Redesigning a minibinder for a DUF1874 protein

The target is a DUF1874 domain-containing protein from Pseudomonadota.

Target sequence: MLYLINSPILTSYGDWQFSGPLTVAEAKSRLSNDFISAIGHQSGAAFLSALLDIEIPVNRIEINMKPGDSALVLRLKSRLPEGKVLTHDEMQQIPYELGWLVRVQ

Starting minibinder: GEEKTKRLYLNIIIRVREDEDDGRPIYEVEVEVKDDDQTVTVNVRISDADQFDEFLDRIFSKPSFEEIIEILREFQEQN

Backbone model:
């Protein structure tokens, strides 16, 4: 399964692989249309939606990644203001990183 | 004059184990740091979830190759 998350919290014992940083193009090339959002805040979901040019819903869930599951991880370096829609130019000034997380076993 | 800078890439293998004494997670981490010219692998052990989150935050904060190596060595010395 492919997840979208904004924190690489490894709560399960096991083997994991985390790689990056990815460019936006590399992140897009790895995405599938069949993903589960686990981004719990509107600002993070909106930011990632605009960055990847897809619709990503807010979904406050706990996930349990199984061996073979993957996640695209968004790490924001700045706290986004709540209730504000950022312009394209404002978004380009926010420091962020994209990573790729795999549960290996 | 518009040549691209070296691209830095990290590949991190993380084995999450249970501490035998208190049941808290232990993170055994192998970090491969790669740029266009070189690849270095460093092993780090982190025994606290908050420290592991800080570790990931620091190594993905767009440091240089040399800065990443210094960060990794700092975490090695703590353990």

The structures and binding effects described here are all model predictions, and experiments might show something different.

The first candidate is L56E. In the starting design, L56 sits in the binder's first helix and packs against the target's F18. The substitution is predicted to be neutral, so the starting sequence remains the working design. The glutamate gives up the contact with F18 and forms a salt bridge with the target's R75. A plausible reading is that position 56 can reach both an aromatic ring and a positive charge, and that one interaction roughly pays for the loss of the other.

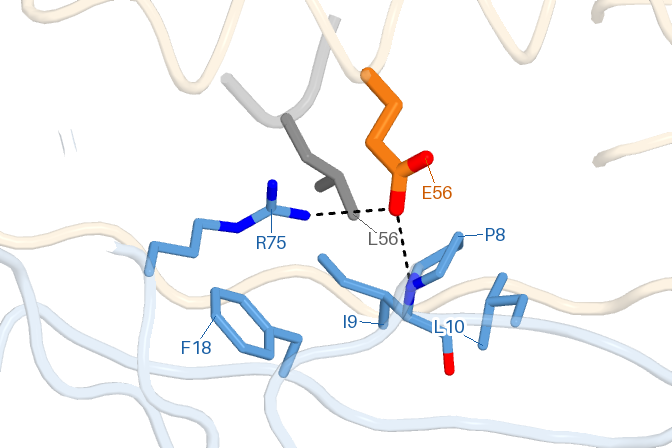
L56E beside the target's P8, I9, L10, F18 and R75, with the old side chain in gray, the new one in orange and target residues in blue. The close-ups each come from a single predicted structure, whose polar contacts are dashed; only those that persist from model to model count as bonds in the text.

Next is Y9E/I12N, with both substitutions in the binder's first strand. Y9 hydrogen bonds to the target's S19 and R30 and packs against S19 and G20. I12 pairs backbone to backbone with the target's F18 and also packs against it. This candidate comes out behind in the prediction and is set aside. E9 only grazes G20, while N12 keeps the backbone pairing and trades the packing for a further hydrogen bond to the F18 backbone. The binder's D57 also gains a salt bridge with the target's K77. Losing the tyrosine's contacts looks costly, but this pair alone cannot show which substitution is responsible.

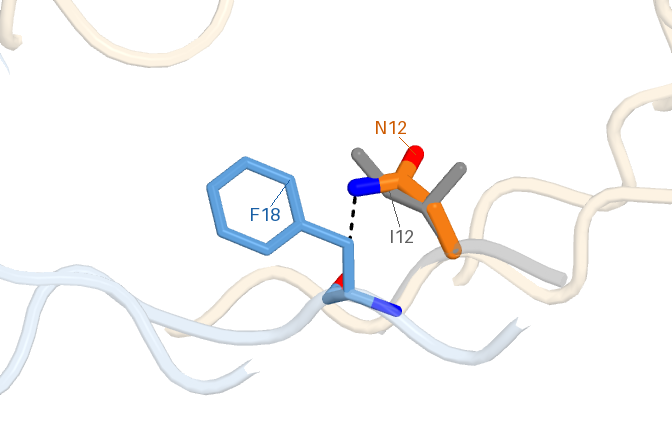
The I12N substitution next to the target's F18.

R7Y changes a loop residue just before that strand. The binder's R7 forms a salt bridge with the target's E26 and a hydrogen bond to the backbone of its P21. The change is predicted to be strongly deleterious. Y7 finds no stable contact with the target, and new packing between the binder's Y27 and the target's L10 does not make up for it. Arginine carries a positive charge at the end of a long, flexible arm, which probably suits the acidic E26 in a way that a neutral ring cannot.

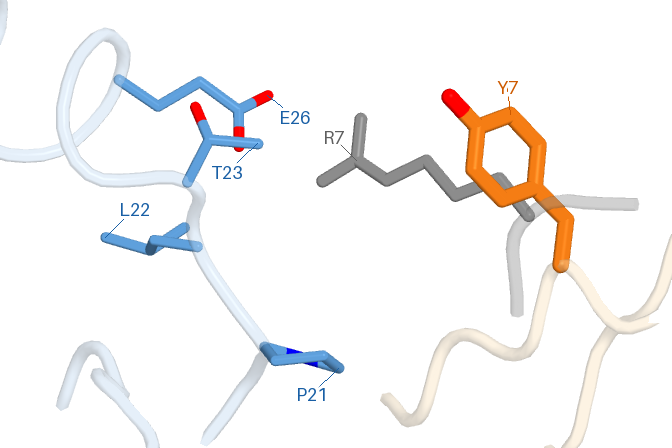
R7Y with the target's P21, L22, T23 and E26.

I13F/I14K alters two neighbors in the first strand. The binder's I13 only brushes the target's W16, whereas I14 packs against the target's L10 and W16 and pairs with the W16 backbone. The prediction puts this candidate far behind. F13 packs against the target's Q17. K14 keeps its contacts with W16, but now hydrogen bonds to the backbone of the target's L10 instead of packing against that residue. The binder's F52 loses its hold on the same leucine, although new contacts appear elsewhere, including a salt bridge from the binder's R15 to the target's D15. The likeliest explanation is that a charged lysine disrupts a hydrophobic cluster, though F13 may share the blame.

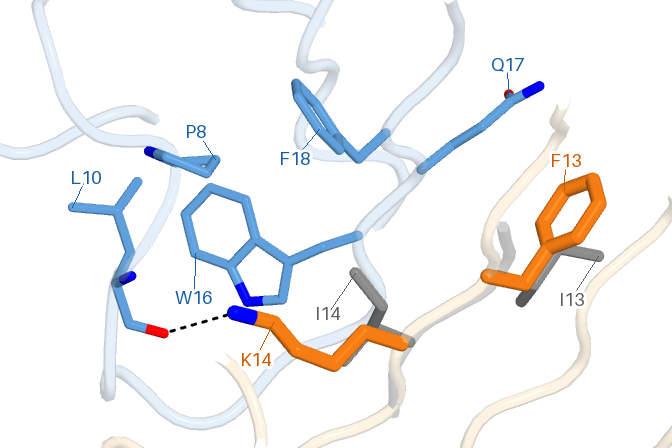
I13F and I14K among the target's P8, L10, W16, Q17 and F18.

R7P/F60M returns to the arginine that reaches the target's E26 and P21, and also changes the binder's first helix. There, F60 packs against the target's F18, S19, G20, P21 and E97, and its backbone hydrogen bonds to K77. The pair is predicted to be strongly deleterious. P7 has no lasting contact with the target, and M60 retains only the packing on F18, G20 and P21. A flexible methionine may cover this surface less well than a broad ring does. However, replacing R7 alone already carried a large penalty, so the cost of F60M itself is uncertain.

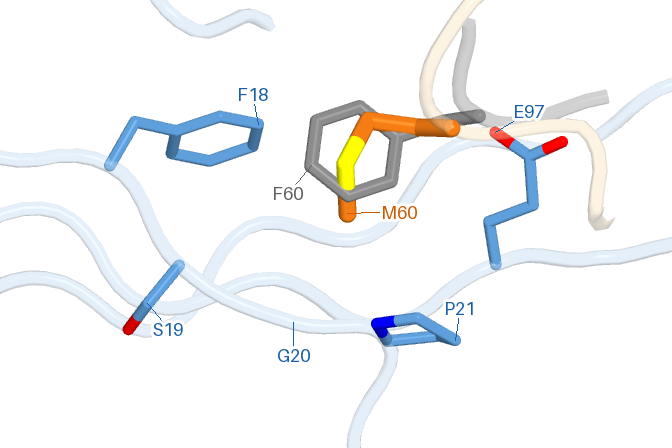
F60M against the target's F18, S19, G20, P21 and E97.

I12N/I13R replaces two isoleucines in the binder's first strand: I12, which pairs with and packs against the target's F18, and I13, which lightly touches W16. This candidate comes out ahead in the prediction and becomes the working design. N12 again keeps the backbone pairing and adds a hydrogen bond to the F18 backbone, while R13 makes only glancing contact with the target's W16 and Q17. Nearby, the binder's N11 now packs against the target's S19, and its R15 forms a salt bridge with the target's D15.

The gain may come from a strand that sits better as a whole, with more polar contacts along it, but neither substitution can be credited separately. Since I12N appears here too, Y9E becomes the stronger suspect in the earlier Y9E/I12N result.

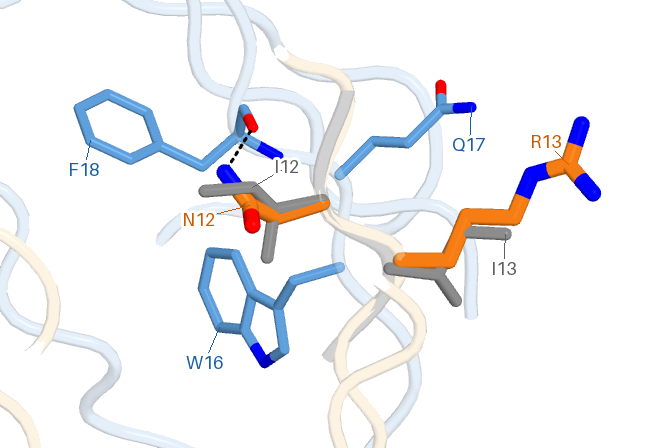
I12N and I13R alongside the target's W16, Q17 and F18.

Y9T changes the binder's tyrosine alone. In the working design, Y9 hydrogen bonds to the target's S19 and R30 and packs against S19, G20 and L22. The substitution is predicted to be deleterious and is dropped. T9 makes just a faint contact with G20, much as E9 did. Threonine has a hydroxyl group and is generally comfortable in strands, but it is short. The position seems to need tyrosine's reach, with a ring to lie over the target's strand and a polar tip beyond it.

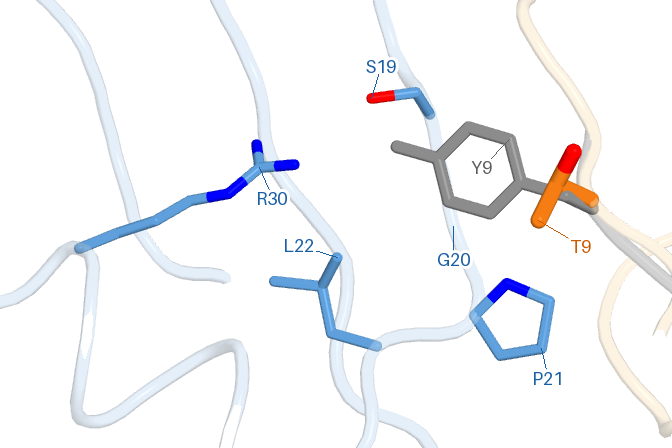
Y9T with the target's S19, G20, P21, L22 and R30.

R15Q/E18L moves to the far end of the binder's first strand, where R15 forms its salt bridge with the target's D15 and E18 packs against the target's Y13. The candidate falls far behind in the prediction. No reliable bound arrangement emerges, so there are no new contacts to interpret. Both substitutions remove a charge, and the loss of the pairing with D15 is one possible cause, but their effects cannot be separated.

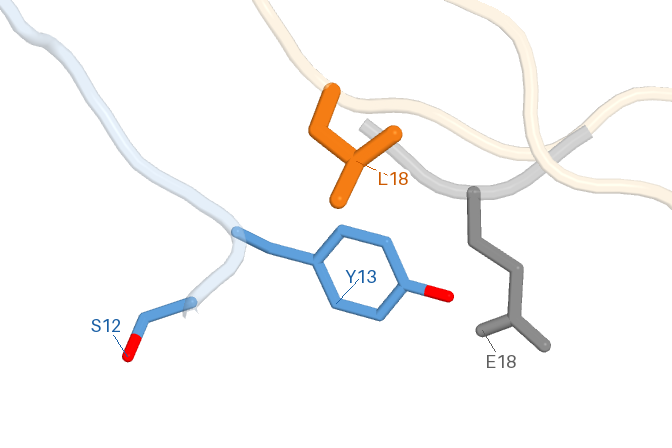
E18L near the target's S12 and Y13, with the variant laid onto the working design's pose.

In I14P, proline replaces the binder isoleucine that packs against the target's L10 and W16 and pairs with the W16 backbone. This is predicted to be strongly deleterious, and again the binder has no convincing placement on the target. General chemistry offers a likely reason. Proline lacks the backbone NH used in strand pairing, and its ring restricts the chain to angles that fit poorly in the middle of a sheet. It probably disturbs the pairing as well as the hydrophobic packing.

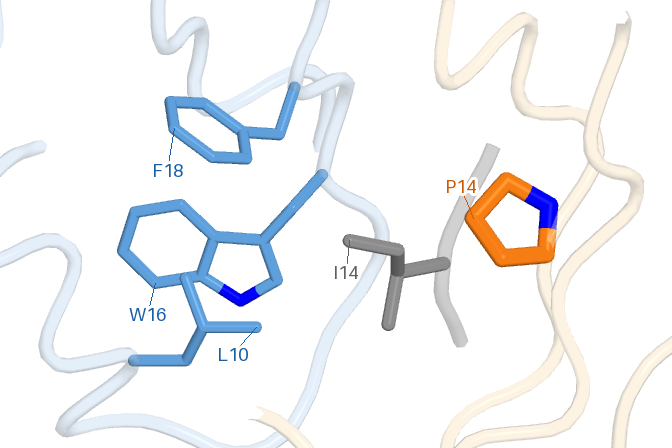
I14P by the target's L10, W16 and F18, with the variant superimposed on the working design's pose.

V16M lies two residues further along the strand. In the working design, the binder's V16 packs against the target's L10 and Y13 and pairs with the backbone of G14. The substitution is predicted to be beneficial, and it joins I12N/I13R in the working design. M16 has the same partners as the valine, and the binder's N11 loses its packing on the target's Q17, so the contacts alone do not explain the gain. The longer, more flexible side chain may simply fill the space between the target's L10 and Y13 more snugly.

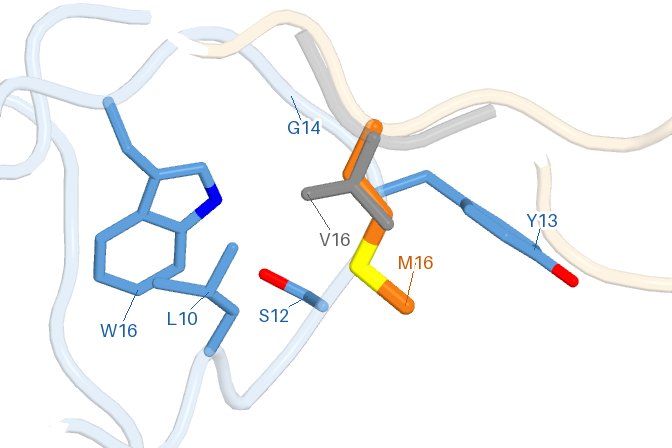
V16M among the target's L10, S12, Y13, G14 and W16.

Q51L/D57A changes two residues in the binder's first helix. Q51 has no consistent contact with the target, while D57 forms a salt bridge with the target's R75. The prediction leaves this candidate about level with the working design, which stays as it is. L51 also remains clear of the target, and A57 hardly reaches R75. The salt bridge appears to be dispensable, unless the leucine happens to offset its loss.

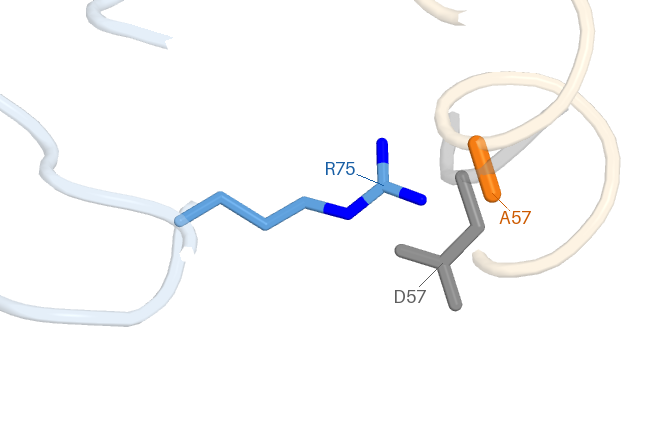
The D57A substitution facing the target's R75.

E20P/A49E pairs a substitution in the loop after the binder's first strand with one in its first helix. Neither E20 nor A49 is in regular contact with the target. The result is predicted to be neutral, and neither change is kept. P20 and E49 stay away from the interface too. The contrast with I14P suggests that the cost of a proline depends on where it sits, since a loop can often accept a constraint that a paired strand cannot.

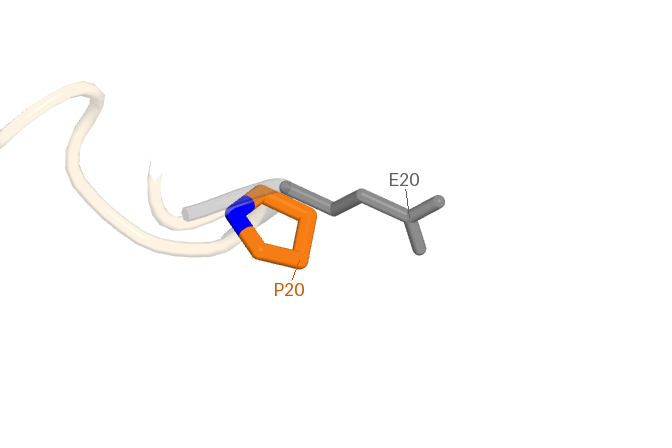
E20P, with no target residue close enough to be drawn.

D57A now appears by itself, removing the binder aspartate that pairs with the target's R75. It comes out neither ahead nor behind in the prediction, and the working design keeps D57. The alanine again scarcely touches R75, while the backbone of the binder's S61 picks up a hydrogen bond to the target's K77. This supports the idea that the salt bridge adds little, perhaps because water competes for both charges. Salt bridges need not be equally valuable: replacing R7, which pairs with the target's E26, had a far larger predicted effect.

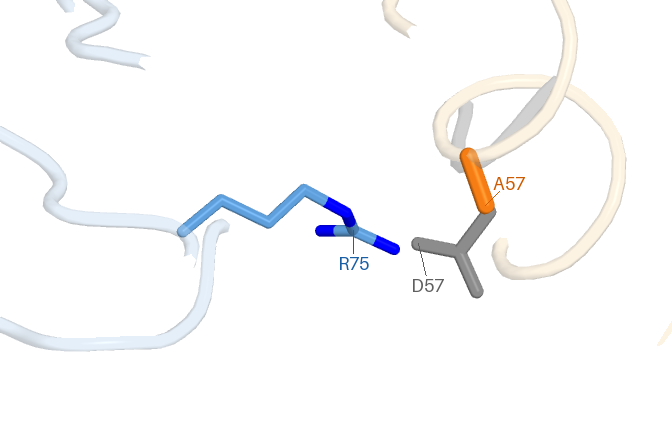
D57A on its own, shown with the target's R75.

L8S/M16F changes the binder's L8, a loop residue that just skims the target's P21, and M16, which packs against the target's L10 and Y13 and pairs with the G14 backbone. The combination is predicted to be neutral and is not carried forward. S8 lightly touches G20 and P21. F16 keeps the methionine's contacts and adds packing against the target's S12. Position 16 seems to have room for a larger hydrophobic side chain, although the extra contact brings no evident gain in this pairing.

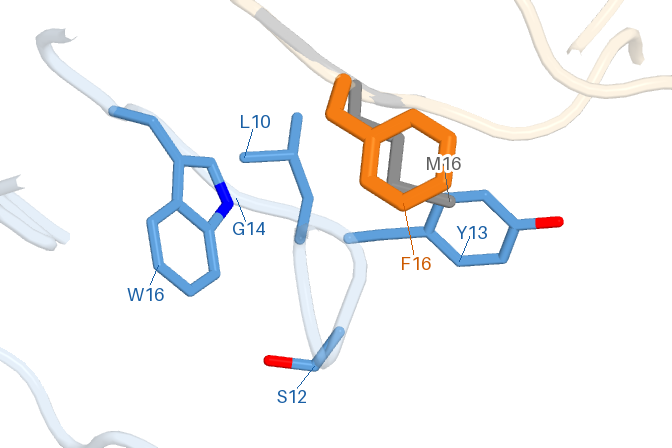
M16F with the target's L10, S12, Y13, G14 and W16.

L10V concerns the binder's own L10, in the first strand, which pairs backbone to backbone with the target's G20. The predicted effect is neutral, so the leucine stays. V10 makes the same pairing. Because this contact runs through the main chain, another hydrophobic residue that favors strands can probably supply it just as well.

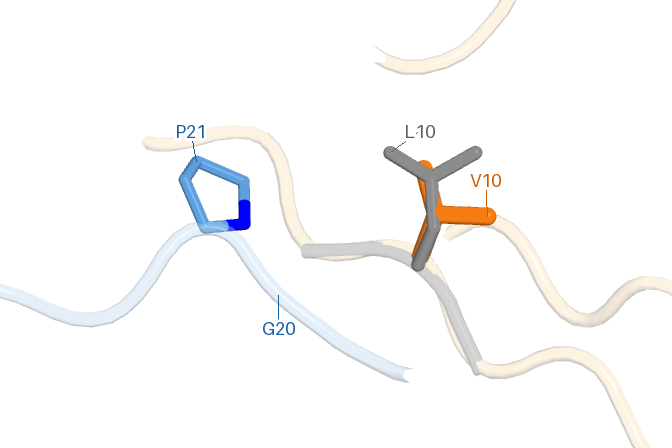
The binder's L10V substitution beside the target's G20 and P21.

L8F/I14L combines a change at the binder's L8, with its slight contact to the target's P21, and one at I14, which packs against the target's L10 and W16 and pairs with the W16 backbone. This candidate comes out far behind in the prediction. F8 only brushes G20 and P21. L14 holds on to W16 but loses the packing against the target's L10. Along the strand, the binder's N11 swaps its packing on S19 for a hydrogen bond to Q17, and R13 no longer packs against Q17.

Leucine is as large as isoleucine but branches one carbon further from the backbone, so shape may matter here as well as hydrophobicity. That would fit the lysine variant, which lost the same packing, although a contribution from L8F cannot be excluded.

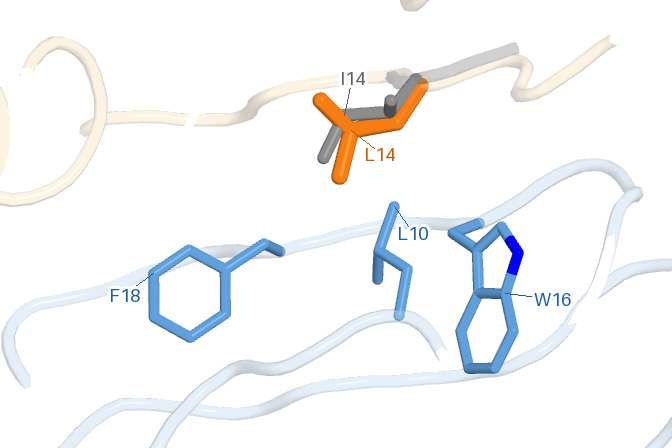
I14L against the target's L10, W16 and F18.

The best design overall is the working design carrying I12N/I13R/V16M. It comes out far ahead of the starting sequence in the prediction, and its interface is modelled with confidence.

Final minibinder: GEEKTKRLYLNNRIRMREDEDDGRPIYEVEVEVKDDDQTVTVNVRISDADQFDEFLDRIFSKPSFEEIIEILREFQEQN

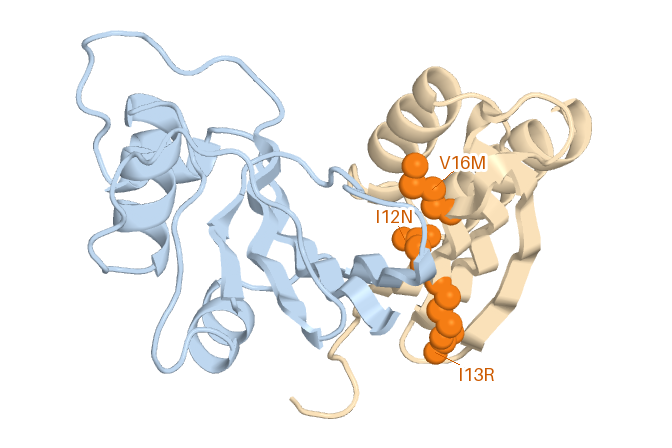
The whole final complex, with the target in pale blue, the binder in pale orange and the side chains that differ from the start as orange spheres.

For this target, the predictions favor a binder strand that pairs along the target's own, with binder positions 10, 12, 14 and 16 meeting the backbones of G20, F18, W16 and G14. On that strand they favor isoleucine at 14, against the target's L10 and W16, and a sizeable hydrophobic residue at 16, against its L10 and Y13. Methionine beats valine there, and phenylalanine appears to be tolerated. Asparagine at 12 and arginine at 13 are favored as a pair.

Toward one end of the strand, the predictions favor arginine at 7 for the target's E26 and tyrosine at 9 over its S19 and G20. At the other end, R15 and E18 are best retained, facing the target's D15 and Y13. The binder's helix adds hydrophobic packing through F52, L56 and F60, though L56 can be exchanged for glutamate at little predicted cost and the value of F60 is not established separately. There is also latitude at D57, at position 10 and at the noncontacting positions 20, 49 and 51.

The changes the predictions disfavor are removing the charge at 7, shortening the side chain at 9, putting proline at 14 and, probably, any replacement there that gives up the packing against the target's L10.